The target was a STAS/SEC14 domain-containing protein from Thalassotalea.

Target sequence: MLYRLSFGYIKKLSENTAEVIVNNNVTFTLEMVEEYETFLQQHYSNKLGILVNKINRYTYTPEAQLCIGSLSNIAAFAIVHYHPFDAKQTNILAHARSVDKLNMKTFDGYQLGRECALNWLKLELQNCHS

Starting nanobody, numbered sequentially along the chain: QVKLEESGGGLVQAGGSLRLSCAASGSTSGVDRMGWFRQAPGKEREFVADIRLSDDGTYYADSVKGRFTIYRDNYKNTVYLQMNSLKPEDTAVYYCNALKLKLREVYWGQGTQVTVSS

The two are predicted to dock like this:
């Protein structure tokens, strides 16, 4: 199932995995974070793995950097990169969220990164208990 | 609901020091983190430092690590940024922020100018 939102779209890959694609040249705002989180809360009730597929170039406002990915049921973020700009944006977010210890891993989209990311998310969802 | 007042900016020579202050007032219950961003002319606002209020855990941008220290006064809702060994590239407007993460609310101060001359 593919769902269109203001910033792009979310593809429901399974009952516990979502793929997120943001449109080119979007500045991801706090309002978009709220839209994104509302969608996830309505469509997922269990532990959730997020595939962030950076096929387009986009940035985050400071507010979005501070707030995105804060839902308690998100077990992991797999970030697929296709451009050095993507890695820079992921690093900016990771630094702003360092104290939150987000479970994030990056993958090279040109080296089977999407497939590797999905496999990694499956593993993380199996290991979300302690 | 949260009002932030920055102070302590100014003009300083390279190698000098400044201390910024950010006083929080209003509905400060539920504030999880306070911190600083900065914005140089023609650039986007960038992360500088933050402090988690529950345990005083801190984090710094690489460009300021070892030169800047964020800390707070537990008896006042005030956060400080001690800036040492200042460089011309530190010249910016510094904005204090406060985060209520559960509510997805971010509050900003009006900003204080820091100018570092060579």
């Amino acid at each position: 199932m593919l769902y269109r939102l203001s910033f792009g779209y979310i593809k429901k890959l399974s009952e516990n995995t979502a793929e997120v694609i943001v449109n080119n040249n979007v500045t991801f705002t706090l309002e978009m974070v709220e839209e994104y989180e509302t969608f996830l809360q309505q469509h997922y009730s269990n532990k959730l793995g997020i595939l962030v597929n950076k096929i387009n170039r986009y940035t985050y406002t400071p507010e979005a950097q501070l707030c995105i990915g804060s839902l308690s049921n998100i077990a992991a973020f797999a970030i697929v990169h296709y451009h050095p700009f993507d890695a820079k944006q992921t690093n900016i977010l990771a630094h702003a969220r360092s104290v939150d210890k987000l479970n994030m891993k990056t993958f090279d989209g040109y080296q089977l990164g999407r497939e590797c990311a999905l496999n990694w998310l499956k593993l993380e969802l199996q290991n979300c208990h302690s | 609901q949260v009002k932030l007042e920055e102070s302590g900016g100014g003009l300083v020579q390279a190698g000098g020091s400044l201390r910024l202050s950010c006083a929080a007032s209003g509905s400060t219950s539920g504030v999880d983190r306070m911190g600083w961003f900065r914005q140089a002319p023609g650039k986007e606002r960038e992360f500088v430092a933050d402090i988690r209020l529950s345990d005083d855990g801190t984090y710094y941008a690489d460009s300021v690590k070892g030169r800047f220290t964020i800390y707070r006064d537990n008896y006042k809702n005030t956060v400080y940024l001690q800036m040492n060994s200042l460089k011309p590239e530190d010249t910016a407007v510094y904005y204090c922020n406060a985060l209520k993460l559960k509510l997805r609310e971010v509050y900003w101060g009006q900003g204080t100018q820091v100018t570092v001359s060579s």

All structures and outcomes below were inferred from computer predictions, not measured.

## Round 1

The nanobody received phenylalanine in place of Asp50, tyrosine in place of Asn97 and valine in place of Leu101. On the target, Asp50 had grazed Ala96 and Val99, Asn97 had grazed Leu66, and Leu101 had rested against Cys67 and Ser70. The replacements appeared detrimental to predicted binding.

Phe50 and Tyr97 settled against target Val99 and Leu66, respectively, but Val101 hardly reached target Ser70, and binder Arg33 slipped off Val99. Those losses may have outweighed the gains.

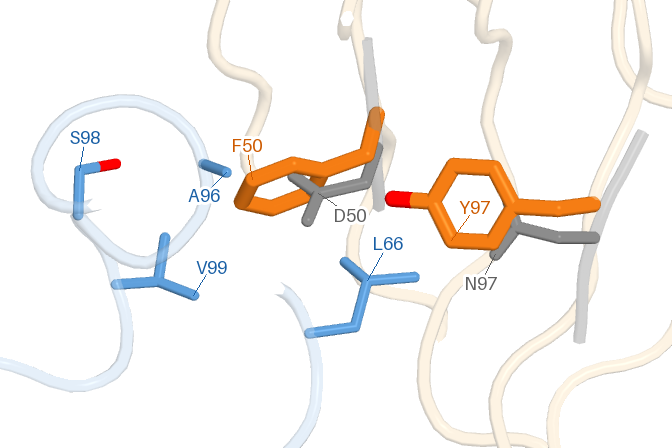
Phenylalanine and tyrosine (orange) in place of Asp50 and Asn97 (gray), with target Leu66 and Val99 (blue). Only one of the repeated predictions is pictured each time, with dashes for its possible hydrogen bonds; the text goes by what most predictions agree on, which may be fewer bonds.

## Round 2

Next came phenylalanine in place of Arg52, which lay against target Val99 and hydrogen-bonded to its backbone, and leucine in place of Arg104, which formed a salt bridge with target Glu37. Predicted affinity was far lower than for the current lead, still the starting design.

No reliable binding arrangement emerged, plausibly because neither hydrophobic side chain could supply those polar bonds.

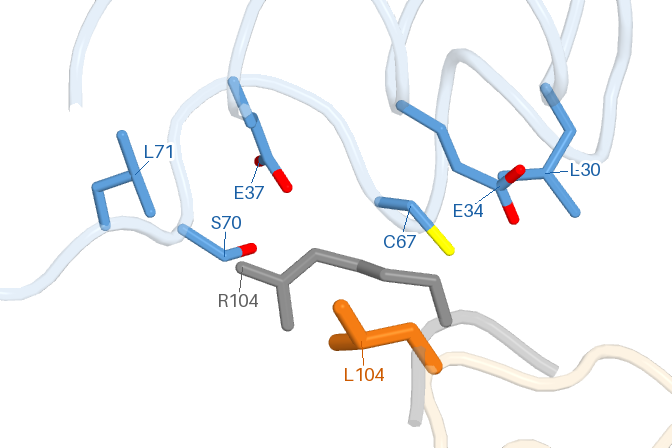
Leucine in place of Arg104, overlaid on the earlier pose, near target Glu37.

## Round 3

This variant had proline in place of Arg33, threonine in place of Tyr59 and proline in place of Leu99. On the target, Arg33 had touched Val99 and paired with Asp100, Tyr59 had covered Ser98 and Val99, and Leu99 had brushed Leu66 and Cys67. Its modelled binding greatly underperformed the current lead's.

The nanobody could not be placed confidently. Proline cannot form a salt bridge and may also have distorted CDR1 and CDR3.

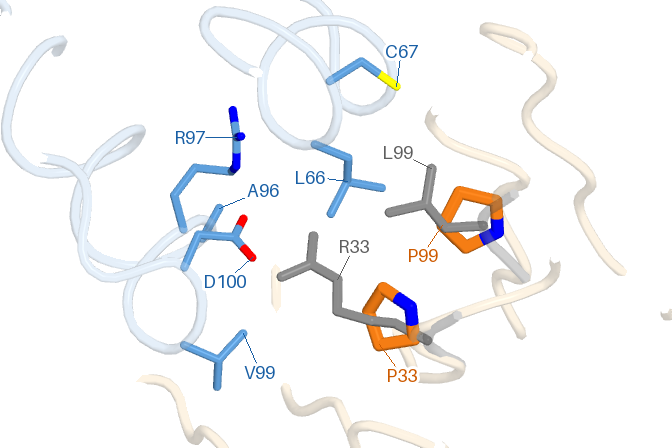
Prolines in place of Arg33 and Leu99, overlaid on the earlier pose, near target Leu66 and Asp100.

## Round 4

CDR3 took phenylalanine in place of Asn97, which grazed target Leu66, and lysine in place of Arg104, the partner of target Glu37. The variant was predicted to be a better binder and became the current lead.

Phe97 pressed against Leu66, while Lys104 kept the salt bridge and added contacts with target Leu30, Glu34 and Cys67. Binder Asp62 also met target His95. Covering an exposed leucine with an aromatic ring probably helped, though neither replacement was tested alone.

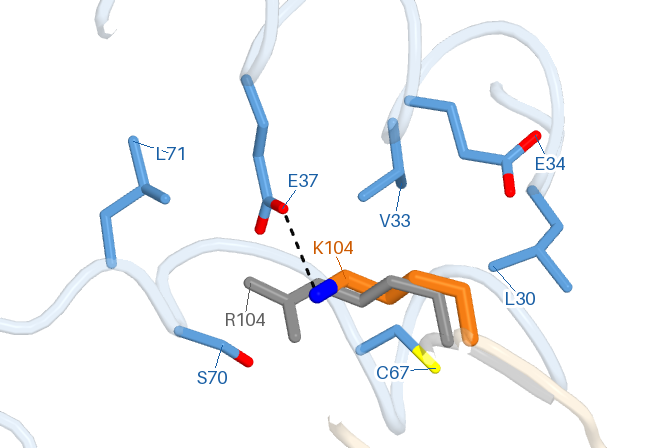
Lysine in place of Arg104, near target Leu30, Glu34, Glu37 and Cys67.

## Round 5

Valine went in place of Arg52, which bonded to target Val99's backbone, and tryptophan in place of Leu99, which had started out brushing target Leu66 and Cys67. The pair appeared highly detrimental to predicted binding.

The complex became uncertain. Valine's side chain cannot donate a hydrogen bond, and tryptophan may have been too bulky.

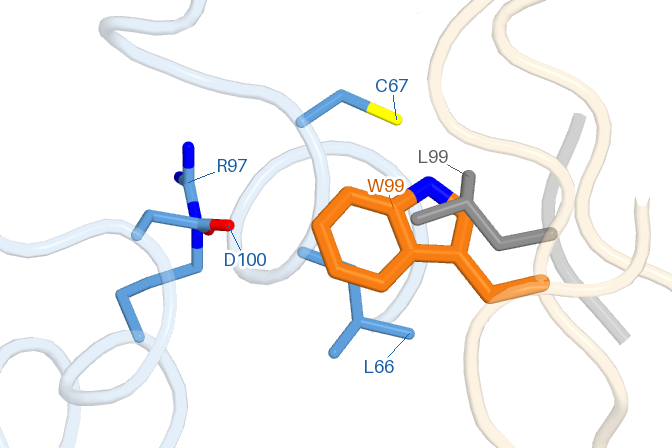
Tryptophan in place of Leu99, near target Leu66 and Cys67.

## Round 6

Phenylalanine went in place of both Tyr59 and Val106. Tyr59 had hydrogen-bonded to target His95 and touched Ser98 and Val99, while Val106 had sat against target Glu63 and Leu66. Computed affinity was much lower than the current lead's.

No dependable pose was found. Crowding at position 106 or the missing tyrosine hydroxyl could have been responsible.

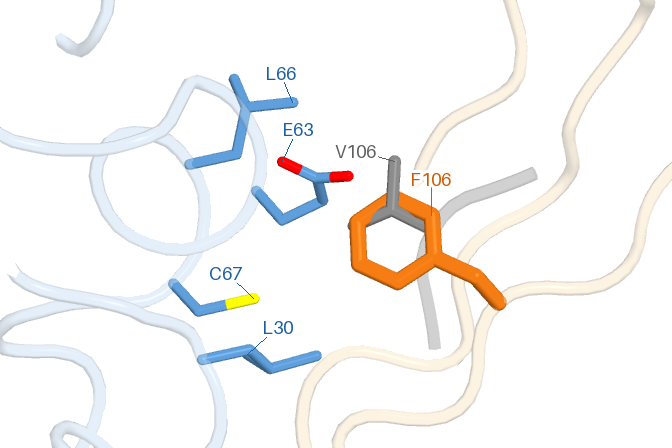
Phenylalanine in place of Val106, near target Glu63 and Leu66.

## Round 7

CDR2 received isoleucine in place of Thr58, which had no stable contact, and valine in place of Tyr59, which touched target His95, Ser98 and Val99. Predicted binding paralleled that of the current lead, which was kept.

Ile58 grazed target Val99, and Val59 met Ala96 and Val99. Contacts from binder positions 59 and 47 to target His95 disappeared, perhaps offset by a new salt bridge between binder Arg52 and target Asp100.

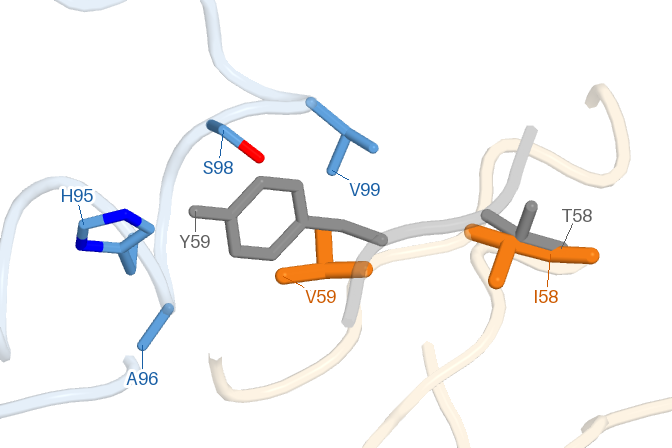
Isoleucine and valine in place of Thr58 and Tyr59, near target His95 and Val99.

## Round 8

Arginine went in place of both Leu101, which touched target Cys67 and Ser70, and Lys104, which paired with target Glu37. The variant was predicted to be about as good a binder as the current lead and was not adopted.

Arg104 kept the salt bridge. Arg101 paired with target Asp100 and hydrogen-bonded to target Ser70 and the Leu66 backbone, but repulsion from nearby target Arg97 may have cancelled the benefit.

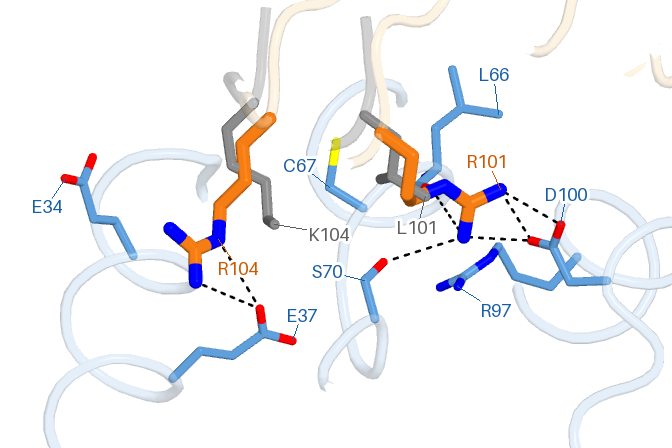
Arginines in place of Leu101 and Lys104, near target Glu37, Arg97 and Asp100.

## Round 9

This round put isoleucine in place of Arg52, valine in place of Phe97 and alanine in place of Leu101. Their respective target partners had been Val99, Leu66, and Cys67 with Ser70. The combination appeared very detrimental to modelled binding.

No clear interface formed, possibly because a hydrogen bond was removed while two hydrophobic side chains shrank.

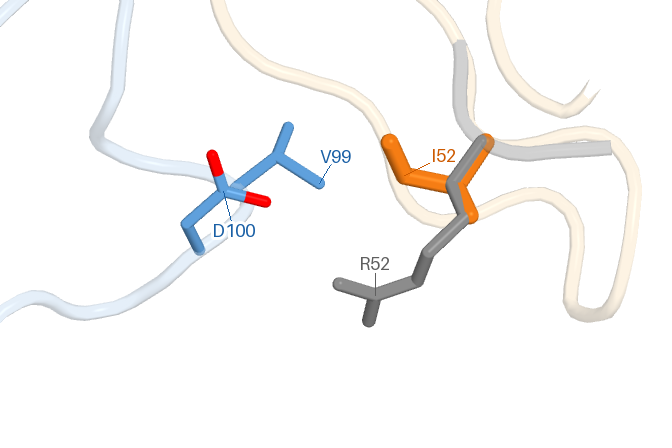
Isoleucine in place of Arg52, overlaid on the earlier pose, near target Val99 and Asp100.

## Round 10

Serine in place of Gly57, which skimmed target Val99, accompanied two reversions: asparagine in place of Phe97, on target Leu66, and arginine in place of Lys104, at target Glu37. Predicted affinity was lower than the current lead's.

Ser57 stayed peripheral and Arg104 kept the salt bridge, but Asn97 scarcely reached Leu66. Losing the ring was a likely cause, even though binder Leu99 now leaned on Leu66.

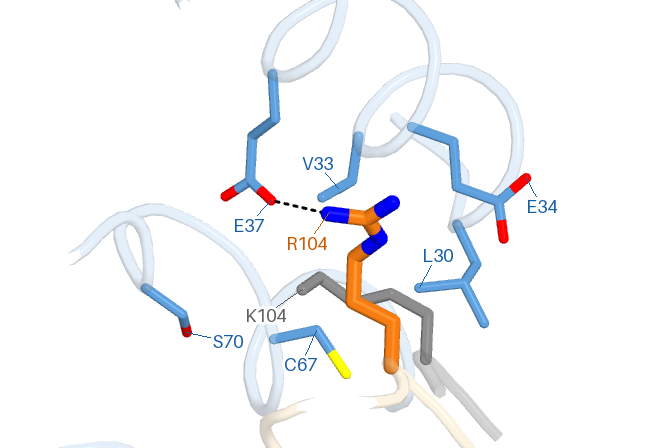
Arginine in place of Lys104, near target Glu34, Glu37 and Cys67.

## Round 11

Methionine went in place of Gly57, at the edge of target Val99, and alanine in place of Leu101, beside target Cys67 and Ser70. Computed binding roughly matched that of the current lead, which stayed.

Met57 only skimmed Val99, and Ala101 made no lasting contact, suggesting that the leucine's packing had contributed little.

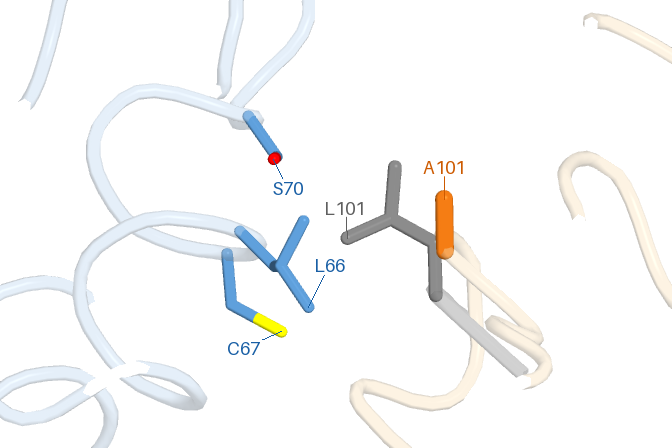
Alanine in place of Leu101, near target Cys67 and Ser70.

## Round 12

The variant carried asparagine in place of Arg52, leucine in place of Lys104 and alanine in place of Val106. These had engaged target Val99, Glu37, and Glu63 with Leu66, respectively. It was predicted to be a far worse binder than the current lead.

Its placement was unresolved, perhaps because three separate attachment points were weakened together.

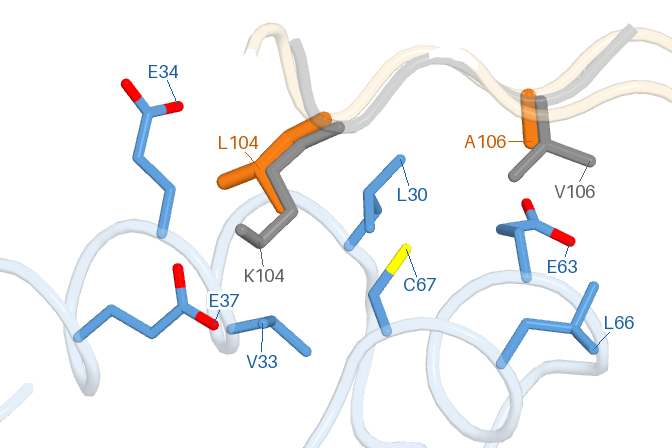
Leucine and alanine in place of Lys104 and Val106, near target Glu37, Glu63 and Leu66.

## Round 13

CDR3 took tyrosine in place of Leu101, which lay on target Cys67 and Ser70, and leucine in place of Lys104, which paired with target Glu37. This appeared strongly detrimental to predicted binding.

Again no trustworthy pose emerged. Since position 101 had tolerated both arginine and alanine, losing the charge at 104 seemed the likelier cause, though tyrosine's bulk could have contributed.

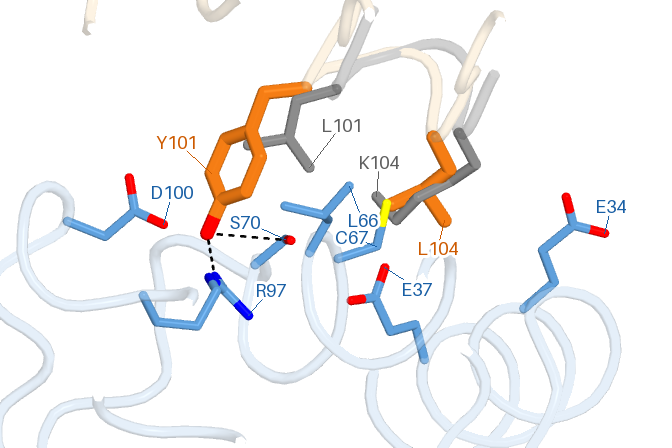
Tyrosine and leucine in place of Leu101 and Lys104, near target Glu37 and Ser70.

## Round 14

Asparagine went in place of Arg52, which bonded to target Val99's backbone, and serine in place of Gly57, which grazed the same residue. Expected affinity was lower than the current lead's.

Both new residues merely brushed Val99, and binder Lys104 lost contact with target Glu34. Asparagine was probably too short to preserve the hydrogen bond.

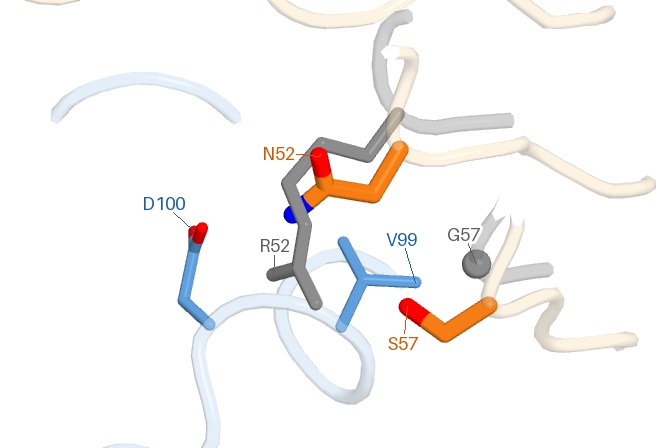
Asparagine and serine in place of Arg52 and Gly57, near target Val99 and Asp100.

## Round 15

Isoleucine went in place of Asp50, which grazed target Ala96 and Val99, and arginine in place of Leu101, which touched target Cys67 and Ser70. In predicted binding, the variant outperformed the current lead and succeeded it.

Ile50 nestled against Val99 and Arg101 formed a salt bridge with target Asp100, although binder Lys104 left target Leu30. Arg101 had brought no net gain in round 8, albeit with a different accompanying replacement, so exchanging a charge for a hydrophobic group beside Val99 may have mattered more.

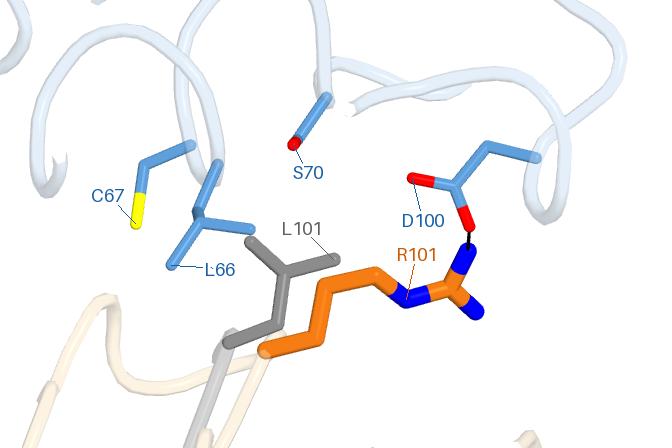
Arginine in place of Leu101, near target Ser70 and Asp100.

## Round 16

This round put arginine in place of Met34, glycine in place of Tyr59 and arginine in place of Lys104. Met34 had lacked stable target contacts, Tyr59 had covered target Ser98 and Val99, and Lys104 had touched target Val33 and Cys67 while pairing with Glu37. The variant was predicted to be a better binder and became the current lead.

Arg34 made no steady contact, Gly59 barely reached its neighbors, and Arg104 retained only the salt bridge. Binder Asp62 gained a hydrogen bond to target Asn91, perhaps allowed by the smaller residue at 59. Otherwise, the contacts did not explain the gain.

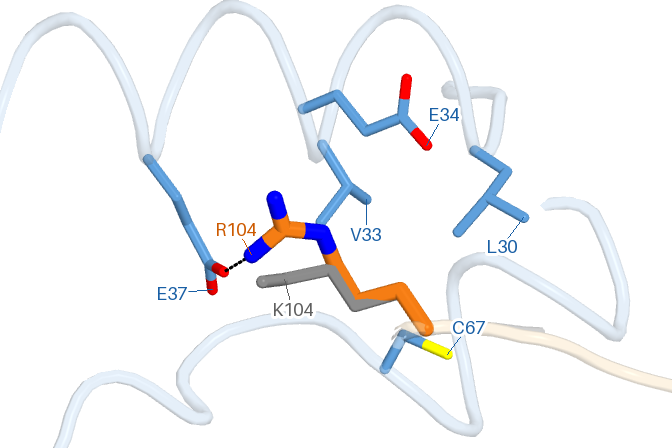
Arginine in place of Lys104, near target Val33, Glu37 and Cys67.

## What the predictions favored

The round 16 design was the best overall, with a confidently modelled interface and far better predicted binding than the start. It carried Arg34, Ile50, Gly59, Phe97 and Arg101, with position 104 back to arginine.

Final sequence: QVKLEESGGGLVQAGGSLRLSCAASGSTSGVDRRGWFRQAPGKEREFVAIIRLSDDGTGYADSVKGRFTIYRDNYKNTVYLQMNSLKPEDTAVYYCFALKRKLREVYWGQGTQVTVSS

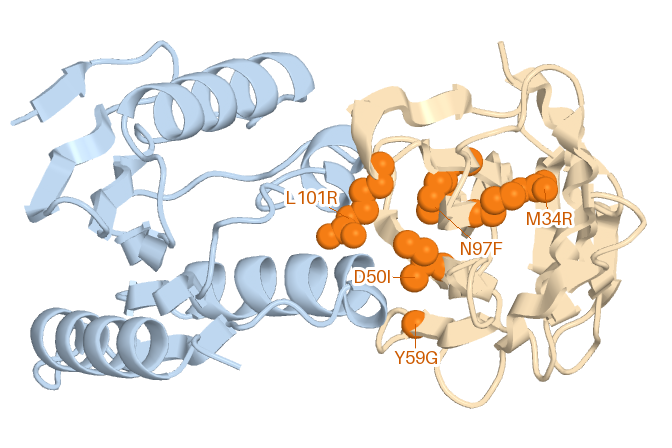
The final complex, with the target pale blue, the binder pale orange and side chains that differ from the start as orange spheres.

The predictions favored hydrophobic cover for two residues on the target's helices: Leu66, by binder Phe37, Phe97 and Val106, and Val99, by binder Ile50 alongside Arg33 and Arg52. The binder's framework extended the interface, with Arg45 and Trp108 on target Pro62, Trp108 hydrogen-bonded to Glu63, and Phe47 on His95 and Ala96.

Around this core they favored polar anchors: arginine or lysine at 104 for target Glu37, Arg33 for target Asp100, the long Arg52 for target Val99's backbone, and Asp62 for target Asn91 and His95. Binder positions 59 and 101 were more permissive, and Arg101 ended near target Arg97 without its salt bridge.

Every variant that replaced binder Arg52, Leu99 or Val106, or put leucine at 104, had worse predicted binding, as did the one with prolines in its loops. These were the changes to avoid, although each was tested only in combination.